Q: The target is a carrier domain-containing protein from Actinomycetes: MTSTTSAIQSGSGAVRDQITERIIGALAQVLKKDAATLAPTTRLFDDLGLDSTTVLELLMRLEEDLEVEFDTEGLEQQHFETVQTLSEYVVDQLAD

The starting nanobody, numbered sequentially like the target, is: QVQLQESGGGLVQAGGSLRLSCAASGTLGRILAMGWYRQAPGKERELVASIIRYTLPLYADSVKGRFTISRDNAKNTVYLQMNSLKPEDTAVYYCAVHIPSPSSKLDLAQYWGQGTQVTVSS

This is the structural model for those sequences.
């Protein structure tokens, strides 16, 4: 089993792709869906019907996977519009 | 133990406003989310609005621009200001609080109020 841990560094395109894959994986687990049905353009609320519980579970899984705690002061609902917009927010948080 | 005290529901004409409040008490610890869900007869419970981790508000598309969620941290109280009410907003509104489960940090313990009826007449 290959695992990439704590190595989120340089290479912005590769980092975004890795984050996108981790977000898709977390969504698949939280929603009990096949990851193959999820894509960067998937709308989290409109297509997947996220609610308060699923958003919280998603954040907790990502924080554990990435070994960080996101600062929710700058987090807005629009960051959860799609998998891609959430990936961009997460990448920005890790750069800080 | 967590106790939730809801208030503010009632009967109102379409276009009117109501303000719901929910005060949480008891062994709260770290509150991960507070908010409101609603359930109309024959429908599943749905998110209305919630504040995640004290700062992130979430809204259902059907209420964006009309409802505003806010929180008084000193009182552990969440408020839902409901403006421009429509008959389709008629439902029982439930306050919900999420905290970490005592048995696992990755599990959520969720507590619900008893619900307050909101009825919007045409």
């Amino acid at each position: 089993m290959t695992s990439t841990t704590s190595a989120i560094q340089s290479g912005s395109g590769a980092v975004r792709d890795q984050i996108t894959e981790r977000i898709i994986g977390a969504l698949a687990q939280v929603l009990k869906k096949d990851a193959a049905t999820l894509a960067p353009t998937t709308r989290l609320f409109d297509d997947l019907g996220l609610d308060s519980t699923t958003v919280l579970e998603l954040l907790m899984r990502l924080e554990e996977d990435l070994e960080v705690e996101f600062d929710t002061e700058g987090l807005e609902q629009q960051h959860f519009e799609t998998v891609q917009t959430l990936s961009e927010y997460v990448v920005d948080q890790l750069a800080d | 133990q967590v106790q939730l005290q809801e208030s503010g529901g009632g009967l109102v004409q379409a276009g009117g406003s109501l303000r719901l409040s929910c005060a949480a008490s008891g062994t709260l610890g770290r509150i991960l989310a507070m908010g409101w869900y609603r359930q109309a007869p024959g429908k599943e419970r749905e998110l209305v609005a919630s504040i995640i981790r004290y700062t992130l508000p979430l809204y259902a598309d059907s209420v964006k621009g009309r409802f505003t969620i806010s929180r008084d941290n000193a009182k552990n109280t969440v408020y839902l200001q409901m403006n421009s009410l429509k008959p389709e907003d008629t439902a029982v509104y439930y306050c919900a609080v999420h905290i970490p489960s005592p048995s696992s940090k990755l599990d959520l313990a969720q507590y619900w109020g008893q619900g307050t009826q909101v009825t919007v007449s045409s």

A: All structures and outcomes here are computed predictions, with no lab measurement behind them.

Q: Would one expect the L32F mutant to bind less well than the starting design?

A: Yes, weaker binding is predicted. The binder's L32, in CDR1, rests against target L56. Phenylalanine yields no reliable binding pose, perhaps because its ring is too bulky there.

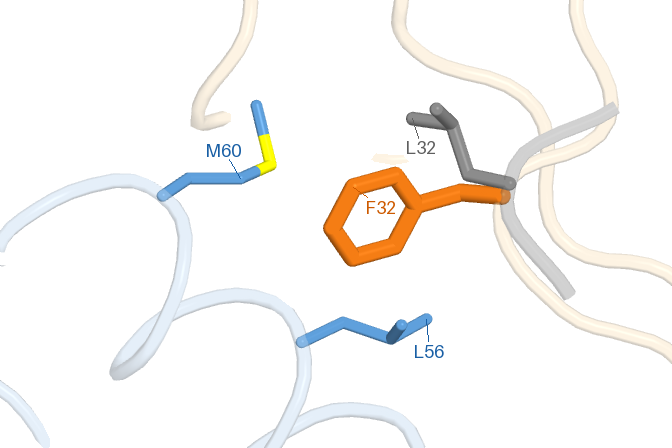
L32F beside target L56 and M60, with the old side chain gray, the new one orange and target residues blue. Here and below, any dashes link polar atoms that lie close in one sampled model; the text follows the consensus of the predictions, so the two can differ.

Q: Any binding penalty from L56E/L58F?

A: Yes, a predicted penalty. In CDR2, binder L56 lies against target L75, E76 and F80, and binder L58 against target V55 and Q77. The mutant's placement is uncertain. A charge on this largely oily patch could be costly, as could a larger ring, but neither swap is isolated.

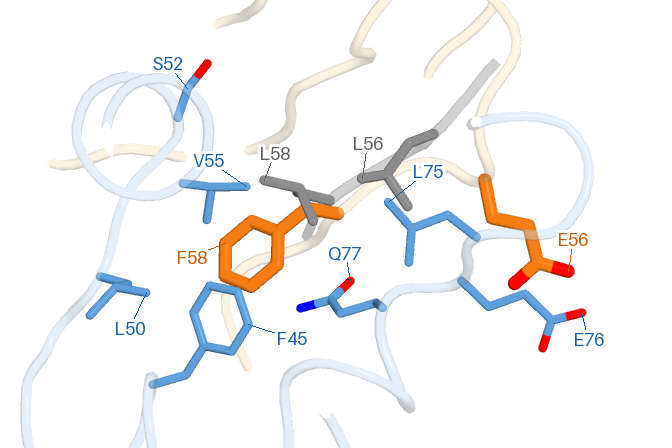
L56E/L58F laid onto the earlier pose, near target V55, L75, E76 and Q77.

Q: Assess whether R53H damages binding.

A: It does; predicted binding suffers. R53, in the binder's CDR2, forms salt bridges with target E63 and E69, hydrogen-bonds to target F70 and T72, and leans on target L56. Histidine, shorter and mostly neutral, probably cannot do all this, and no dependable pose emerges.

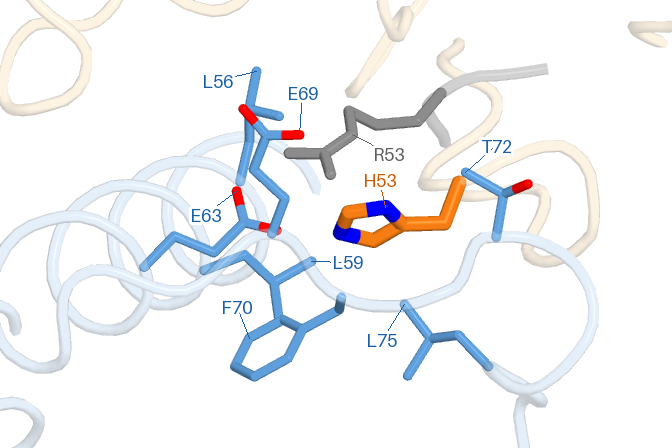
R53H with target L56, E63, E69, F70 and T72.

Q: With Y59L, does the binder become less sticky?

A: No, it is modelled as about equally sticky. This CDR2 residue hydrogen-bonds to target Q77 through its backbone, which leucine also does, so the ring seems dispensable. The starting design remains the running best.

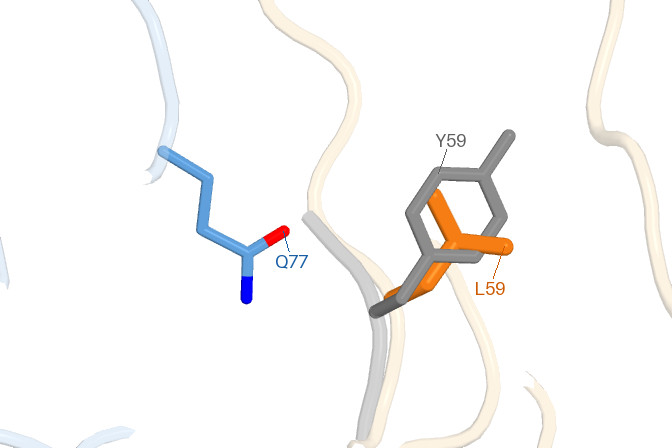
Y59L next to target Q77.

Q: Which direction does affinity move with S50R?

A: Downward, by prediction. The binder's small S50, in CDR2, hydrogen-bonds to target S52. Arginine leaves the pose unresolved, possibly for lack of room.

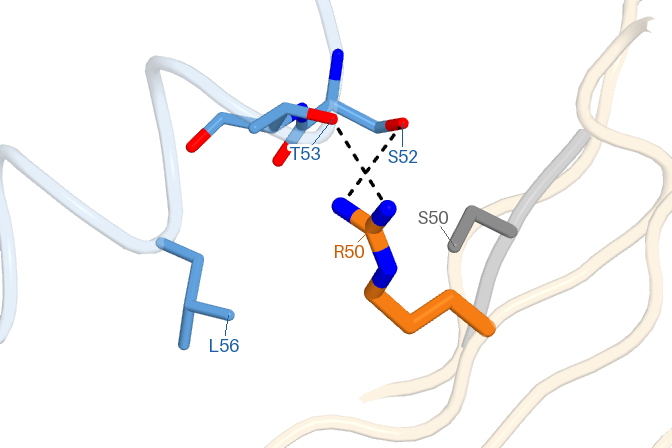
S50R facing target S52, T53 and L56.

Q: Would one expect L32V to bind less well than the running best?

A: Yes, weaker binding is predicted, with no trustworthy pose. Valine may fall short of target L56. Since both larger and smaller side chains lose, leucine's particular shape appears to matter.

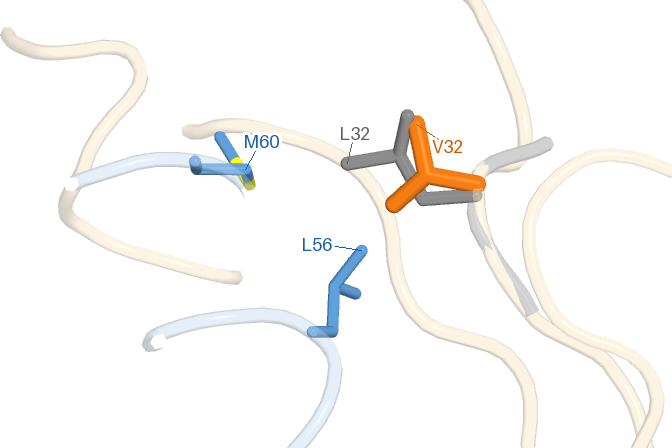
L32V near target L56 and M60.

Q: Any penalty from S50I/R53K?

A: Yes, a computed penalty, and the mutant cannot be placed reliably. Isoleucine lacks the hydroxyl for bonding to target S52. Lysine keeps the charge facing target E63 and E69 but has less hydrogen-bonding capacity than arginine. Either could be responsible, and the starting design stays.

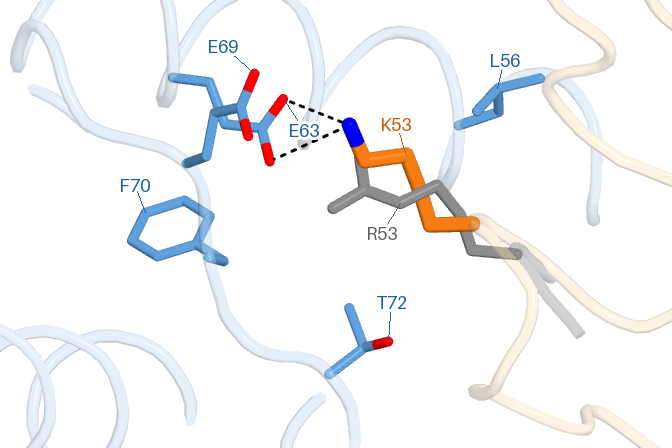
R53K amid target L56, E63, E69, F70 and T72.

Q: Assess whether P57I/Q110R damages binding.

A: It doesn't; predicted binding improves greatly. Binder position 57, in CDR2, only grazes target Q77 before and after. In CDR3, binder Q110 merely brushes target T53, whereas arginine hydrogen-bonds to it and forms a salt bridge with target D51. The binder's framework Y37 also bonds to that aspartate, though binder R30 and R53 lose their salt bridges to target E69.

The new charge pair is a plausible cause, but replacing proline could also reshape CDR2. Both swaps enter the running best.

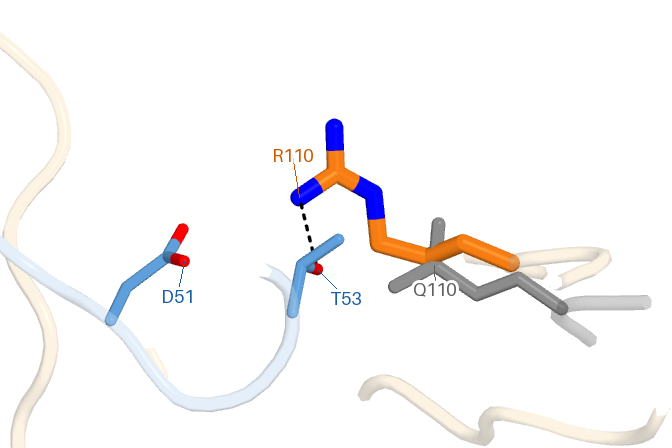
Q110R with target D51 and T53.

Q: Does L56Y/L106G make the binder less sticky?

A: Yes, far less sticky in the prediction, with no credible pose. Tyrosine may crowd the spot where binder L56 meets target L75, E76 and F80. Glycine removes the CDR3 side chain resting on target E64 and may loosen the loop. Their effects can't be separated.

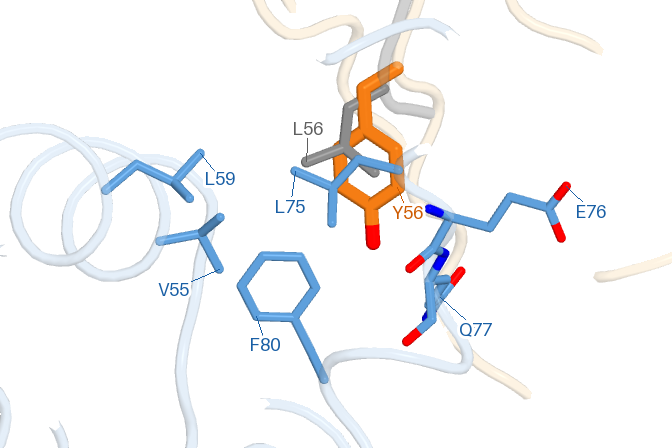
L56Y overlaid on the earlier pose, among target L75, E76, Q77 and F80.

Q: Which way does affinity move with L58Y?

A: Sharply downward, as modelled. Binder L58 now nestles among target F45, V55 and Q77, and tyrosine gives no settled pose. The earlier mutant with phenylalanine here also lost, consistent with a site too tight for a ring.

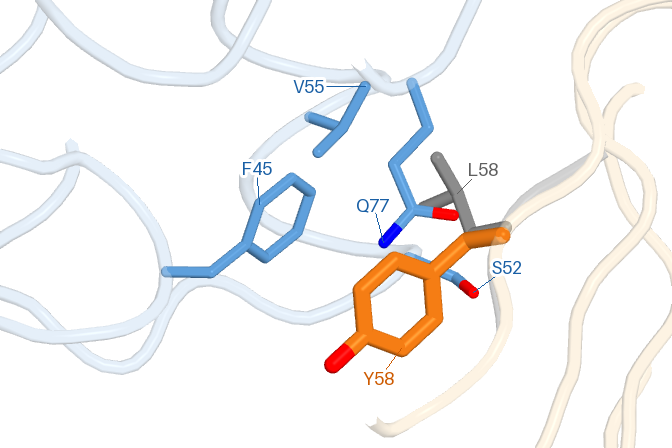
L58Y against target F45, S52, V55 and Q77.

Q: Is L108V predicted to bind less well than the running best?

A: No; better binding is predicted. In the binder's CDR3, L108 touches target L56, E57 and M60. Valine keeps these contacts, adds target T53 and makes a backbone hydrogen bond to target E57, while binder K105 pairs with target E64. The shorter side chain seems to let the loop sit closer to the helix, although binder D107 now nears the like-charged target E57. L108V joins the running best.

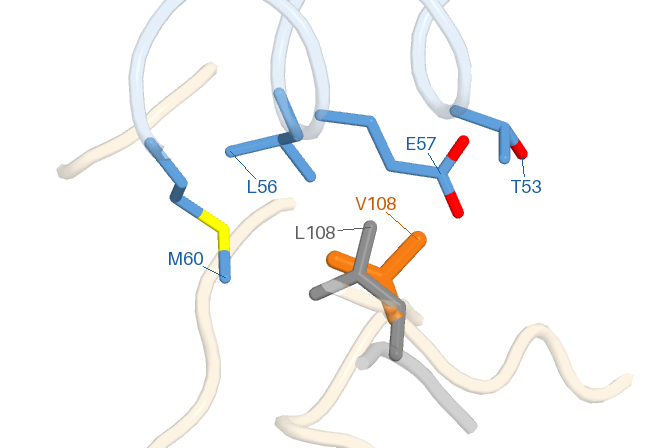
L108V beside target T53, L56, E57 and M60.

Q: Any penalty from H98S?

A: Yes, a penalty is predicted. H98, in the binder's CDR3, lies against target S52, T53 and L56 and hydrogen-bonds to that threonine. Serine hardly reaches the surface, and binder Y37 loses its bond to target D51. This position apparently needs a longer side chain.

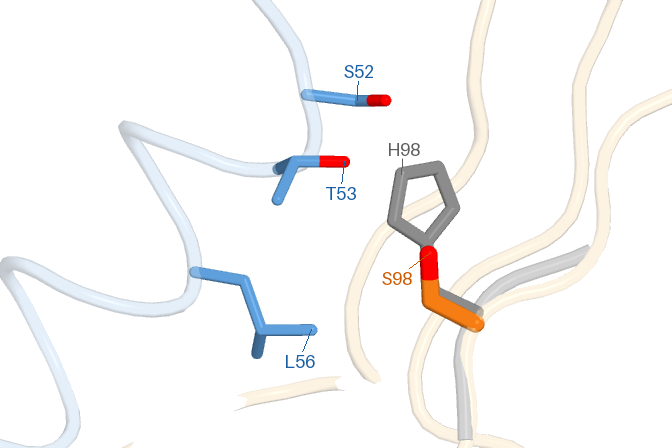
H98S opposite target S52, T53 and L56.

Q: Assess whether D107E damages binding.

A: It doesn't; computed binding improves. The binder's D107, in CDR3, has a salt bridge with target R61 but sits close to the negative target E57. Glutamate gives up both interactions and simply rests against target E57. Its extra length may move the charge away, easing repulsion. D107E is carried forward.

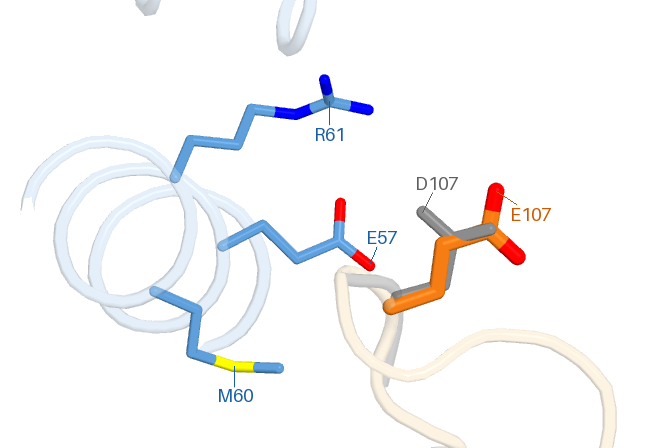
D107E near target E57, M60 and R61.

Q: With V108L, is the binder less sticky?

A: Yes, it is predicted to be much less sticky. Restoring leucine keeps contact with target L56 and M60 but loses target T53 and E57, including the backbone hydrogen bond. Binder L106 also leaves target R61. This supports the idea that valine lets CDR3 settle closer.

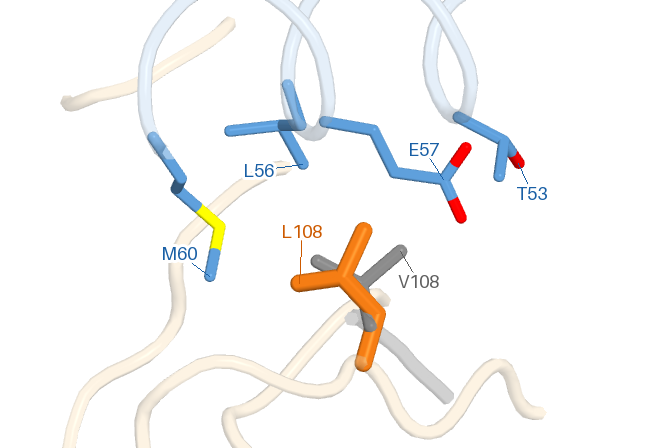
V108L with target T53, L56, E57 and M60.

Q: Where does affinity go with H98E/V108L?

A: Far downward, in the prediction. Binder E98 keeps the hydrogen bond to target T53 but not histidine's packing, and leucine again lacks the backbone bond to target E57. V108L alone already causes a large drop, so this says little about H98E.

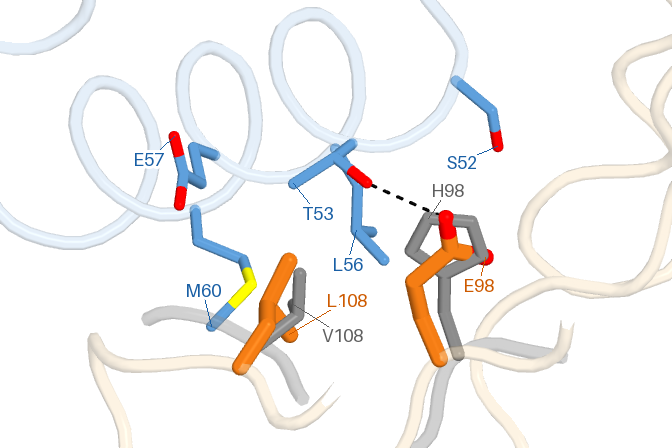
H98E/V108L along target S52, T53, L56, E57 and M60.

Q: Would one expect T55N/L56M to bind less well than the running best?

A: Yes, weaker binding is predicted. Binder T55, in CDR2, hydrogen-bonds to target T72 and E73, whereas asparagine holds only the latter. Methionine keeps leucine's contacts with target L75, E76 and F80. Binder R53 also loses its bond to the backbone of target F70. The lost hydrogen bonds may explain the decline, but neither swap is tested alone.

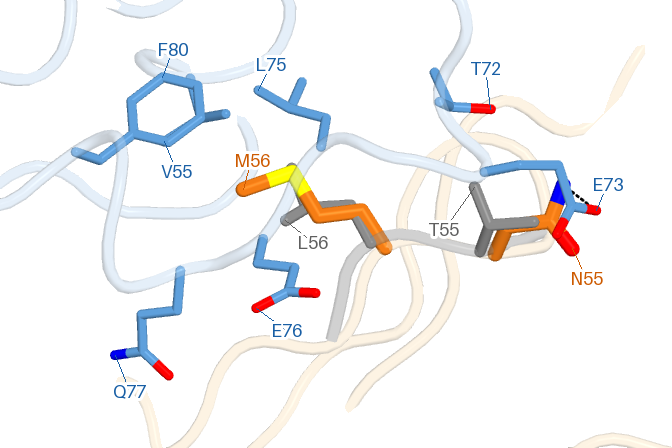
T55N/L56M by target T72, E73, L75, E76 and F80.

Q: Any penalty from K105R?

A: None predicted, and no real bonus either. In the running best, this CDR3 lysine only skims target M60. Arginine forms a salt bridge with target E64, yet the contacts don't explain why that brings no benefit. Lysine stays.

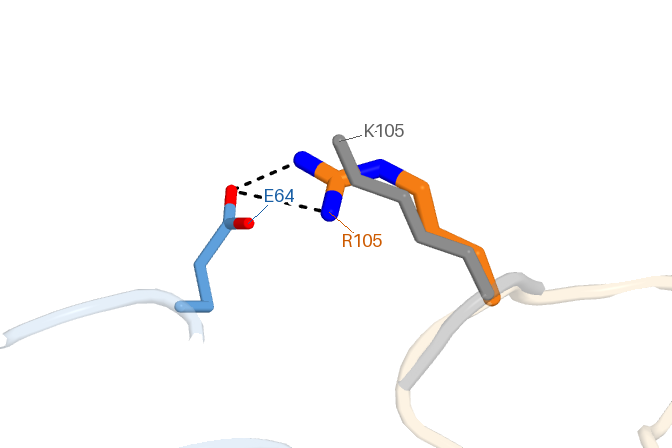
K105R next to target E64.

Q: Assess whether A33G/H98E damages binding.

A: It doesn't; predicted binding improves. Binder position 33, in CDR1, scarcely meets target L56 either way. With V108 in place, binder E98 hydrogen-bonds to target S52 and to both the side chain and backbone of target T53, while packing against target T53 and L56. Binder S50 loses its bond to target S52, and binder R53 its bond to target F70.

A carboxylate suits these hydrogen-bond donors, and glycine may make room for it, but the credit can't be divided. Both swaps are kept.

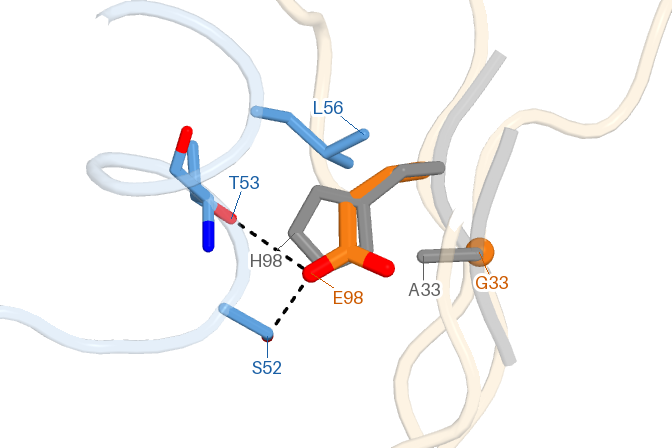
A33G/H98E facing target S52, T53 and L56.

Q: Which design is best overall?

A: That last mutant, carrying A33G/P57I/H98E/D107E/L108V/Q110R. It has a confidently modelled interface and is predicted to bind far better than the starting design. Its sequence is: QVQLQESGGGLVQAGGSLRLSCAASGTLGRILGMGWYRQAPGKERELVASIIRYTLILYADSVKGRFTISRDNAKNTVYLQMNSLKPEDTAVYYCAVEIPSPSSKLEVARYWGQGTQVTVSS

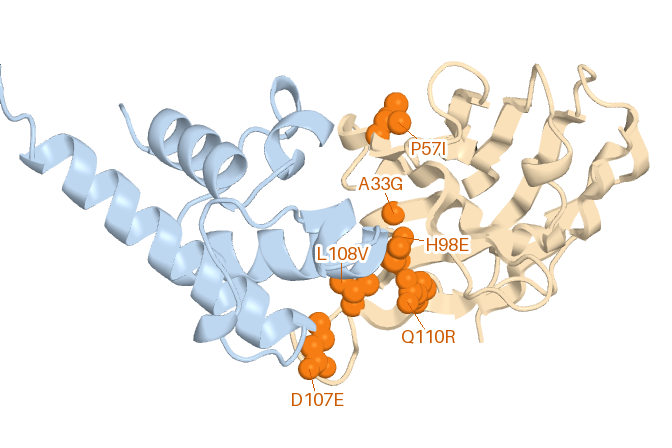
The final complex, with the target pale blue, the binder pale orange and side chains that differ from the start as orange spheres.

Q: What does this target want from a binder?

A: Around target D51, S52 and T53, the predictions favor polar partners with enough reach: binder R110 for the aspartate, and binder E98 and Y37 for hydrogen bonds. R110 and E98 each arrive with a companion swap, so their individual worth is uncertain.

On the nonpolar surfaces, they favor snug aliphatic side chains: binder L32 on target L56, binder L56 by target L75 and F80, and binder L58 by target F45 and V55. Compact valine at binder 108 is the best-supported choice, apparently letting the backbone reach target E57. They also favor keeping binder R53 for target E63, binder T55 for target T72, and a small serine at binder 50.

Binder positions 59 and 105 tolerate the swaps tried. The predictions argue against aromatic rings in place of the binder's leucines at 32, 56 and 58, serine at 98, leucine at 108, and an aspartate at 107 crowding target E57.